Scientist: The target is a DUF6966 domain-containing protein from Actinomyces: MKYQMTRSLAGVVKDIADLLRDSGIEGESNRFDRLHVWAGSAETASERREVAITVLGLFRGMGSFNDLVIMKDGAVDQAASTRLDALRRQLFESAKQDI

The starting design is a 91-residue minibinder: MKFNLDVTIYDEEVFEKAVKKLKERGISEEKIRKVFGVKELPAPLLESPITEEGLRAMSKEELKIFFEIMAEVMANHKNVREALEKKLREL

The two are predicted to dock like this:
Amino acid sequence: MKYQMTRSLAGVVKDIADLLRDSGIEGESNRFDRLHVWAGSAETASERREVAITVLGLFRGMGSFNDLVIMKDGAVDQAASTRLDALRRQLFESAKQDI
Amino acid sequence: MKFNLDVTIYDEEVFEKAVKKLKERGISEEKIRKVFGVKELPAPLLESPITEEGLRAMSKEELKIFFEIMAEVMANHKNVREALEKKLREL
């Protein structure tokens, strides 16, 4: 069904990089910029699978991307963190699509 | 003593900020390399675990400094912050 189609991995990675940069989380944003370049250069199913496996590795334990929240003025930025949660779910589904 | 702190640093800016602040507070470069599991500083690694061996090499005063700084620099990683604050309370 159309409502169950997932976004491209490269597109989701780009949106995450932009959100993190706009939120002042530069180190993670730079990492996602590099992932975006790599995802965009993947031309074969095998290459896309390799990117997807690496992306799925981001959902590990404490200190990983999965553990990240966006803070503003010492408190959780609820709007940005809700957006990040939505993008995190999209990232997971997009990566699974390319396995 | 086991700390059971399963934390890895993936953000190079967090890592560099942590190293800078630890040095400013007097933690030796040797102990910093040991706790982050690296041979040289700055480390070119994509991931840097917090090691049990490194933590065991620190005095109580050094552990307080380490946990305080890491909770500050990793404030955006909610489970890490909470775990470190718990360790601070347990010292």
């Amino acid at each position: 069904m159309k409502y169950q189609m997932t976004r491209s991995l490269a597109g989701v990675v780009k949106d995450i990089a932009d959100l993190l940069r706009d939120s002042g989380i530069e180190g993670e944003s730079n990492r996602f910029d590099r992932l975006h370049v790599w995802a965009g250069s993947a031309e074969t199913a095998s290459e896309r699978r390799e990117v997807a496996i690496t992306v799925l590795g981001l959902f590990r334990g404490m200190g990983s991307f999965n553990d990240l929240v966006i803070m503003k003025d010492g408190a959780v930025d609820q709007a940005a963190s809700t957006r990040l949660d939505a993008l995190r779910r999209q990232l997971f589904e997009s990566a699974k699509q390319d396995i | 003593m086991k700390f059971n702190l399963d934390v890895t640093i993936y953000d190079e800016e967090v890592f560099e900020k942590a190293v800078k602040k630890l040095k400013e507070r007097g933690i030796s470069e040797e102990k910093i390399r040991k706790v982050f599991g690296v041979k040289e500083l700055p480390a070119p690694l994509l991931e840097s675990p917090i090691t049990e061996e490194g933590l065991r090499a620190m005095s109580k005063e050094e552990l307080k400094i380490f946990f305080e700084i890491m909770a500050e620099v990793m404030a955006n990683h909610k489970n890490v912050r909470e775990a470190l604050e718990k360790k601070l309370r347990e010292l």

Where do they meet?

Colleague: Mostly along target loop residues R60 to M71, with a second patch around G27 and E28. The binder's V7, T8 and Y10 lie against the target's R60 to S64 stretch, while its D11 and E13 reach the second patch. Binder residues 76 to 80, where a loop enters helix 5, hydrogen-bond to target G63, D67 and V69, and that helix also rests on target M62. All the structures and binding outcomes here are predicted rather than measured.

Scientist: What does N76M/H77T do in the loop before helix 5?

Colleague: Predicted affinity falls sharply. In the parent sequence, N76 hydrogen-bonds to the backbone of target V69, and H77 bonds to the backbone of target G63 while touching D67 and L68. The variant cannot be placed reliably, so its contacts are unknown, and neither mutation can be blamed alone.

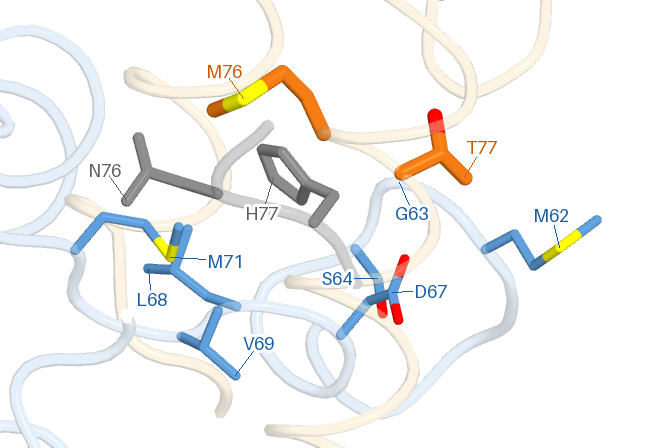
N76M/H77T overlaid on the parent pose, with old side chains gray, new ones orange and target residues, including G63, D67 and V69, blue. Only one of the repeated predictions is pictured each time, with dashes for its possible hydrogen bonds; only those that persist from model to model count as bonds in the text.

Scientist: And Y10M/H77A?

Colleague: That variant is predicted to bind much more weakly, and has no dependable pose. It removes the Y10 ring from target R60, G63 and S64, along with its hydrogen bond to R60, and cuts H77 down to a methyl group. Losing both rings around target G63 may leave that loop poorly covered.

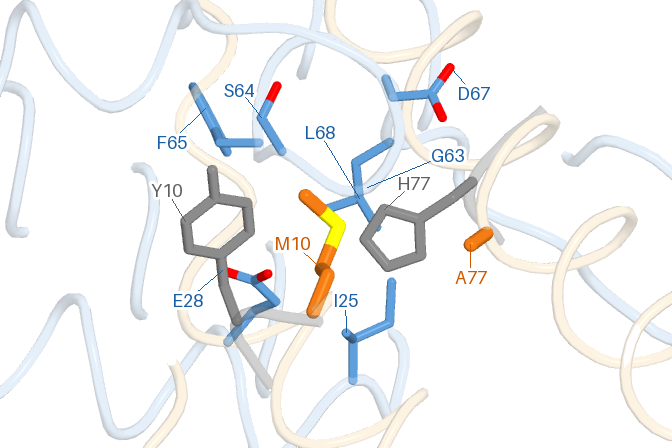
Y10M/H77A overlaid on the parent pose, near target G63, S64, D67 and L68.

Scientist: How about H77Y/N79D/V80A?

Colleague: Predicted affinity rises greatly, and this becomes the parent sequence. Y77 gives up histidine's bond to target G63, but hydrogen-bonds to E28 and extends its packing to S64. D79 and A80 keep their backbone bonds to target D67 and their contact with M62, although D79 trades a side-chain bond for a nearby like charge. Elsewhere, binder P44 and L45 gain contacts with target R34 and L35, while binder E47 loses its salt bridge to R60. Tyrosine's longer reach is a plausible source of the gain, but it isn't isolated.

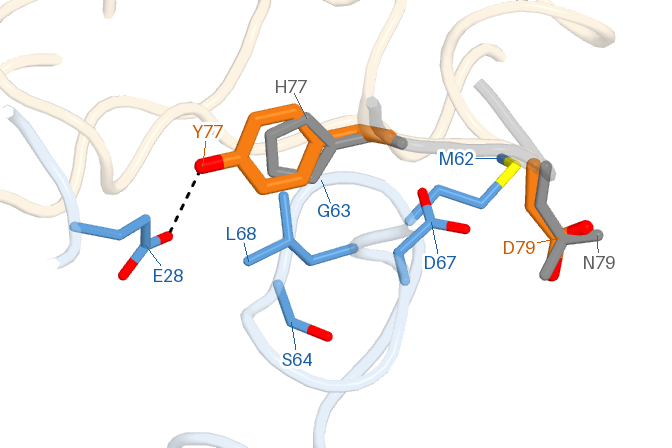
H77Y and N79D beside target E28, M62, S64 and D67.

Scientist: From there, what happens with Y10F/Y77R/D79Y?

Colleague: There is a large fall in predicted affinity. R77 forms a salt bridge with target E28 but no longer touches S64, and F10 loses contact with target G63. Y79 removes the like charge beside target D67, while binder K78 loses its packing against V69. Better charge pairing apparently cannot make up for the altered fit.

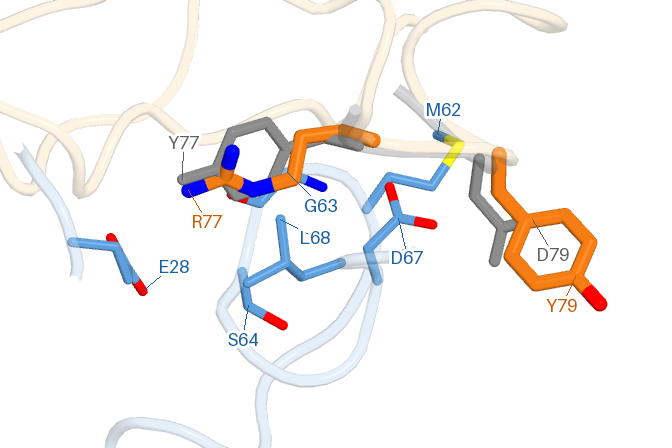
Y77R and D79Y with target E28, M62, G63 and D67.

Scientist: What about Y10E/D11F/D79E?

Colleague: It is predicted to bind more weakly. E10 makes a salt bridge to target R31, but sits near the negative E28 and leaves G63. F11 lies against target G27, E28 and R31, and E79 still puts an acid beside D67. Losing the ring at binder position 10 may matter, though contacts with target R34 and L35 also disappear.

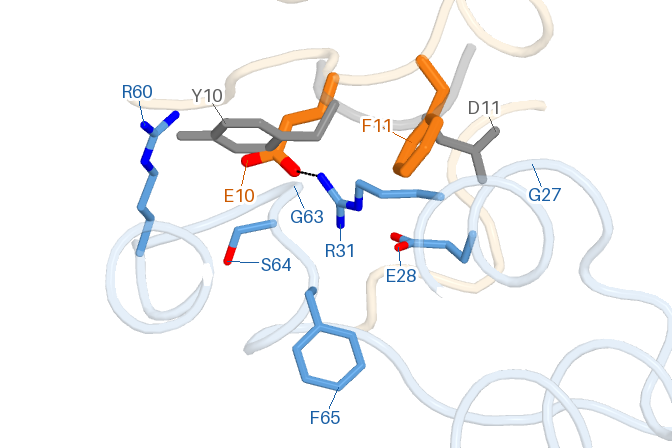
Y10E and D11F with target G27, E28, R31 and S64.

Scientist: How does P42Y/A83I fare?

Colleague: It is predicted to bind more tightly, so both mutations carry forward. In helix 5, I83 touches target M62 as alanine does, offering more hydrophobic surface. Binder loop position 42 has no lasting target contact with either side chain, but the salt bridge from binder E47 to target R60 returns. The contacts don't settle which mutation helps.

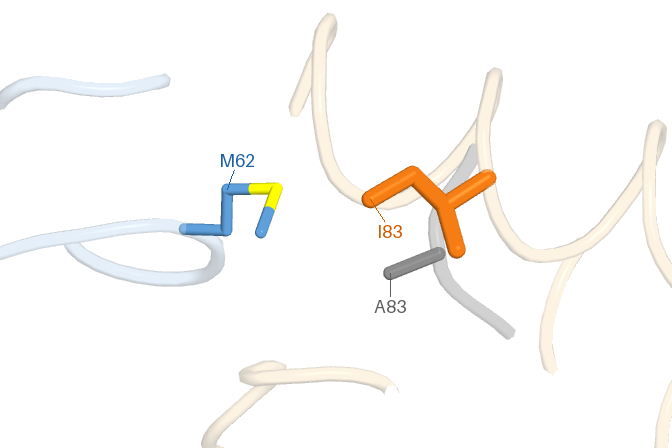
A83I next to target M62.

Scientist: And D79N/I83A, which restores two starting residues?

Colleague: Predicted affinity rises, making this the parent sequence. N79 regains its side-chain hydrogen bond to target D67 and removes the repulsion between acids, a likely explanation. A83 still touches target M62, so that contact doesn't require a bulky side chain.

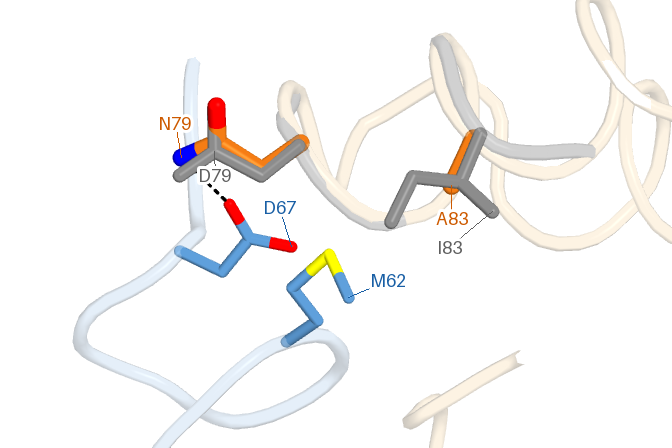
D79N and I83A beside target M62 and D67.

Scientist: What does T8I/N76F do?

Colleague: The variant is predicted to bind far more weakly. In the parent, T8 pairs its backbone with target M62, while N76 bonds to V69 and touches I25. Neither replacement holds a target contact, the binder shifts, and its V7 and Y10 lose packing too. These loop positions may have trouble accommodating larger hydrophobic groups.

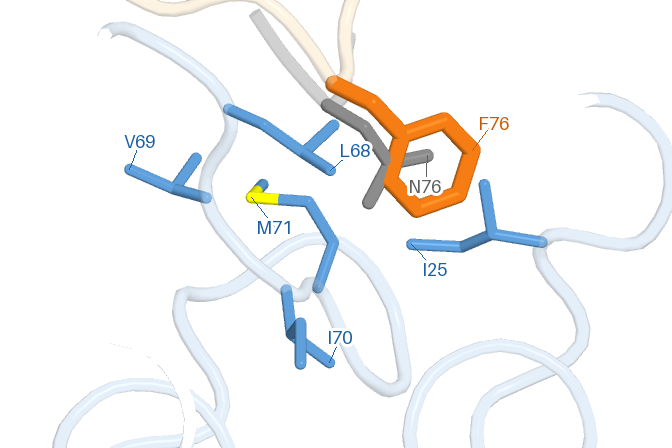
N76F with target I25, L68, V69 and M71.

Scientist: What of V14L/R25K/K86E, in helices 1 and 5?

Colleague: Predicted affinity falls. None of these positions consistently touches the target, before or after. Binder E13 loses its hydrogen bond to the backbone of target G27, which suggests an indirect effect, but the cause is unclear.

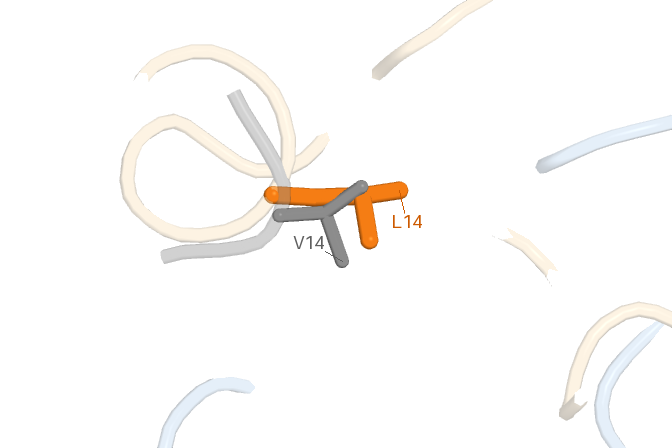
V14L in the binder, with no target residue near enough to draw.

Scientist: Suppose K86E comes as part of N76K/K86E?

Colleague: That is also predicted to bind more weakly than the parent sequence. K76 keeps the backbone pairing with target V69 but loses asparagine's side-chain bond, and touches L68 instead of I25. Binder D11 and E13 also lose contacts around target G27. The missing amide may contribute, although K86E could share the cost.

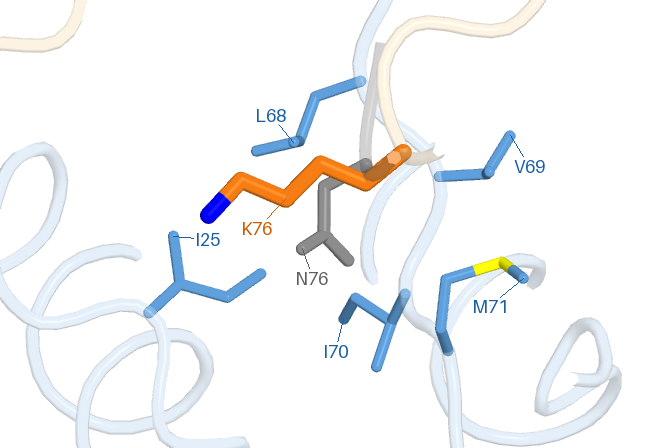
N76K among target I25, L68 and V69.

Scientist: And N76W/N79S?

Colleague: Predicted affinity falls steeply. The binder adopts another pose, in which neither position keeps hold of the target, so their bonds to V69 and D67 are gone. Tryptophan may be too large for the space asparagine occupies, but this pair alone cannot show that.

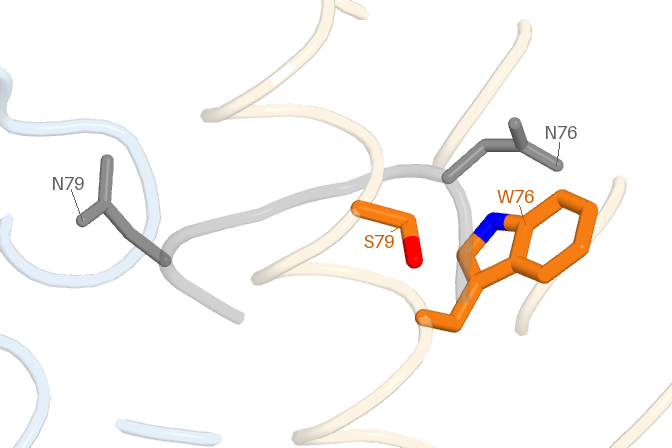
N76W/N79S with the parent binder overlaid on the variant's pose, and no target residue near enough to draw.

Scientist: What happens with E53S/N79S?

Colleague: Predicted affinity is essentially unchanged, and the parent sequence stays. Position 53, in helix 3, has no stable target contact either way. S79 keeps asparagine's contact with target M62 and its backbone and side-chain bonds to D67. A small hydroxyl seems able to replace the amide, which points to tryptophan as the main problem in the previous variant.

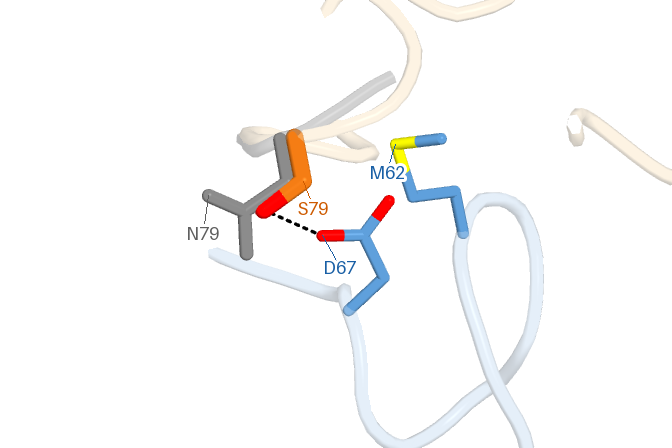
N79S beside target M62 and D67.

Scientist: How about D6V/N79K?

Colleague: This variant is predicted to bind more weakly. Binder loop position 6 only grazes target M62 with either residue. K79 retains the backbone bond to target D67 but loses the side-chain bond, and no salt bridge replaces it despite the opposite charges. Binder N76 also loses touch with target I25. A short hydrogen-bond donor probably suits this spot better than a long, flexible cation.

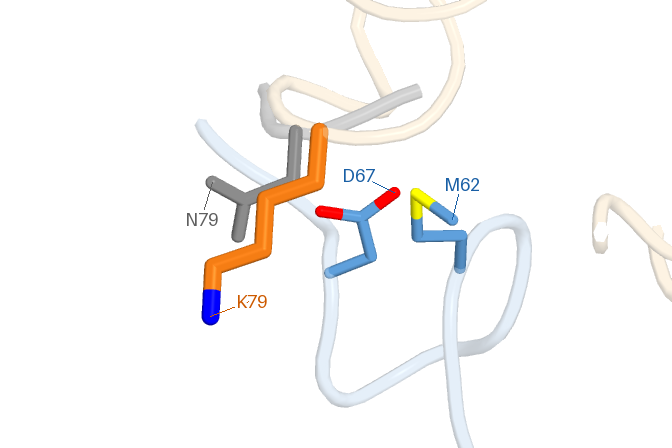
N79K beside target M62 and D67.

Scientist: What do two leucines do, in Y77L/K78L?

Colleague: They bring a large fall in predicted affinity. The parent's Y77 bonds to target E28 and covers G63, S64, D67 and L68, while its K78 rests against V69. No reliable pose emerges for the variant. Leucine has neither tyrosine's flat face nor its hydroxyl, which could explain the loss, though the change at 78 may add to it.

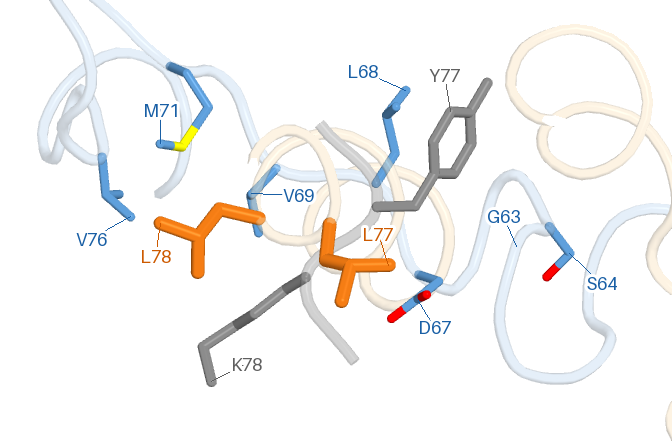
Y77L/K78L overlaid on the parent pose, near target G63, D67, L68 and V69.

Scientist: And D11G/N76G/Y77F?

Colleague: It is predicted to bind much more weakly. G11 loses aspartate's contacts with target G27 and E28, and G76 keeps only the backbone pairing with V69. F77 covers the same target residues as tyrosine but cannot hydrogen-bond to E28. Each mutation removes a polar interaction, suggesting that ring packing and backbone pairing cannot compensate for their combined loss. The glycines may also loosen the loops.

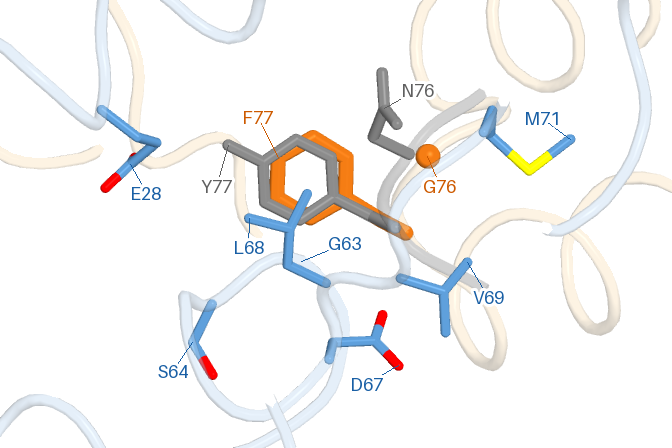
N76G and Y77F with target E28, G63, D67 and V69.

Scientist: What about N76I/K78Y?

Colleague: Predicted affinity falls a long way. The parent's N76 and K78 pair their backbones with target V69 and D67, respectively, whereas the variant's placement is too uncertain to assign contacts. Branched isoleucine lacks the amide and, with a bulky tyrosine nearby, might distort this closely fitted stretch.

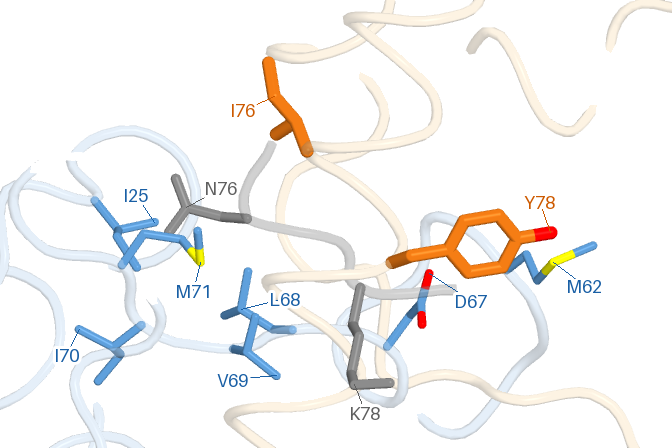
N76I/K78Y overlaid on the parent pose, near target I25, D67, V69 and M71.

Scientist: Which design comes out best overall?

Colleague: The parent sequence established by D79N/I83A. It differs from the start by P42Y/H77Y/V80A and is predicted to bind far more tightly, with a confidently modelled interface.

Its sequence is: MKFNLDVTIYDEEVFEKAVKKLKERGISEEKIRKVFGVKELYAPLLESPITEEGLRAMSKEELKIFFEIMAEVMANYKNAREALEKKLREL

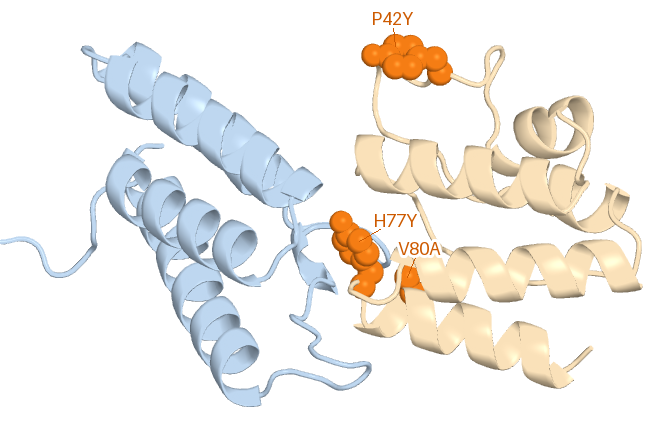
The whole final complex, with the target pale blue, the binder pale orange and the side chains of P42Y/H77Y/V80A as orange spheres.

Scientist: So what does this target want from a binder?

Colleague: The predictions favor a binder whose backbone hydrogen-bonds to target M62 through position 8, to V69 through 76, and to D67 through 78 to 80. On that framework, they favor asparagine at 76 to bond with the V69 backbone, and tyrosine at 77 to cover the target loop and reach E28. Position 79 suits a short, neutral donor to target D67, either asparagine or serine. The best design also keeps Y10 against target R60, G63 and S64, D11 and E13 near G27, and E47 paired with R60. Alanine suffices at binder positions 80 and 83 beside target M62, while the role of Y42 remains unexplained.

The predictions argue against replacing binder N76, especially with a large hydrophobic residue, against giving up the tyrosines at 10 and 77, and against a charge of either sign at 79. Because the mutations come in groups, these preferences are inferences, but together they favor well-placed hydrogen bonds and flat rings over added bulk or charge pairing alone.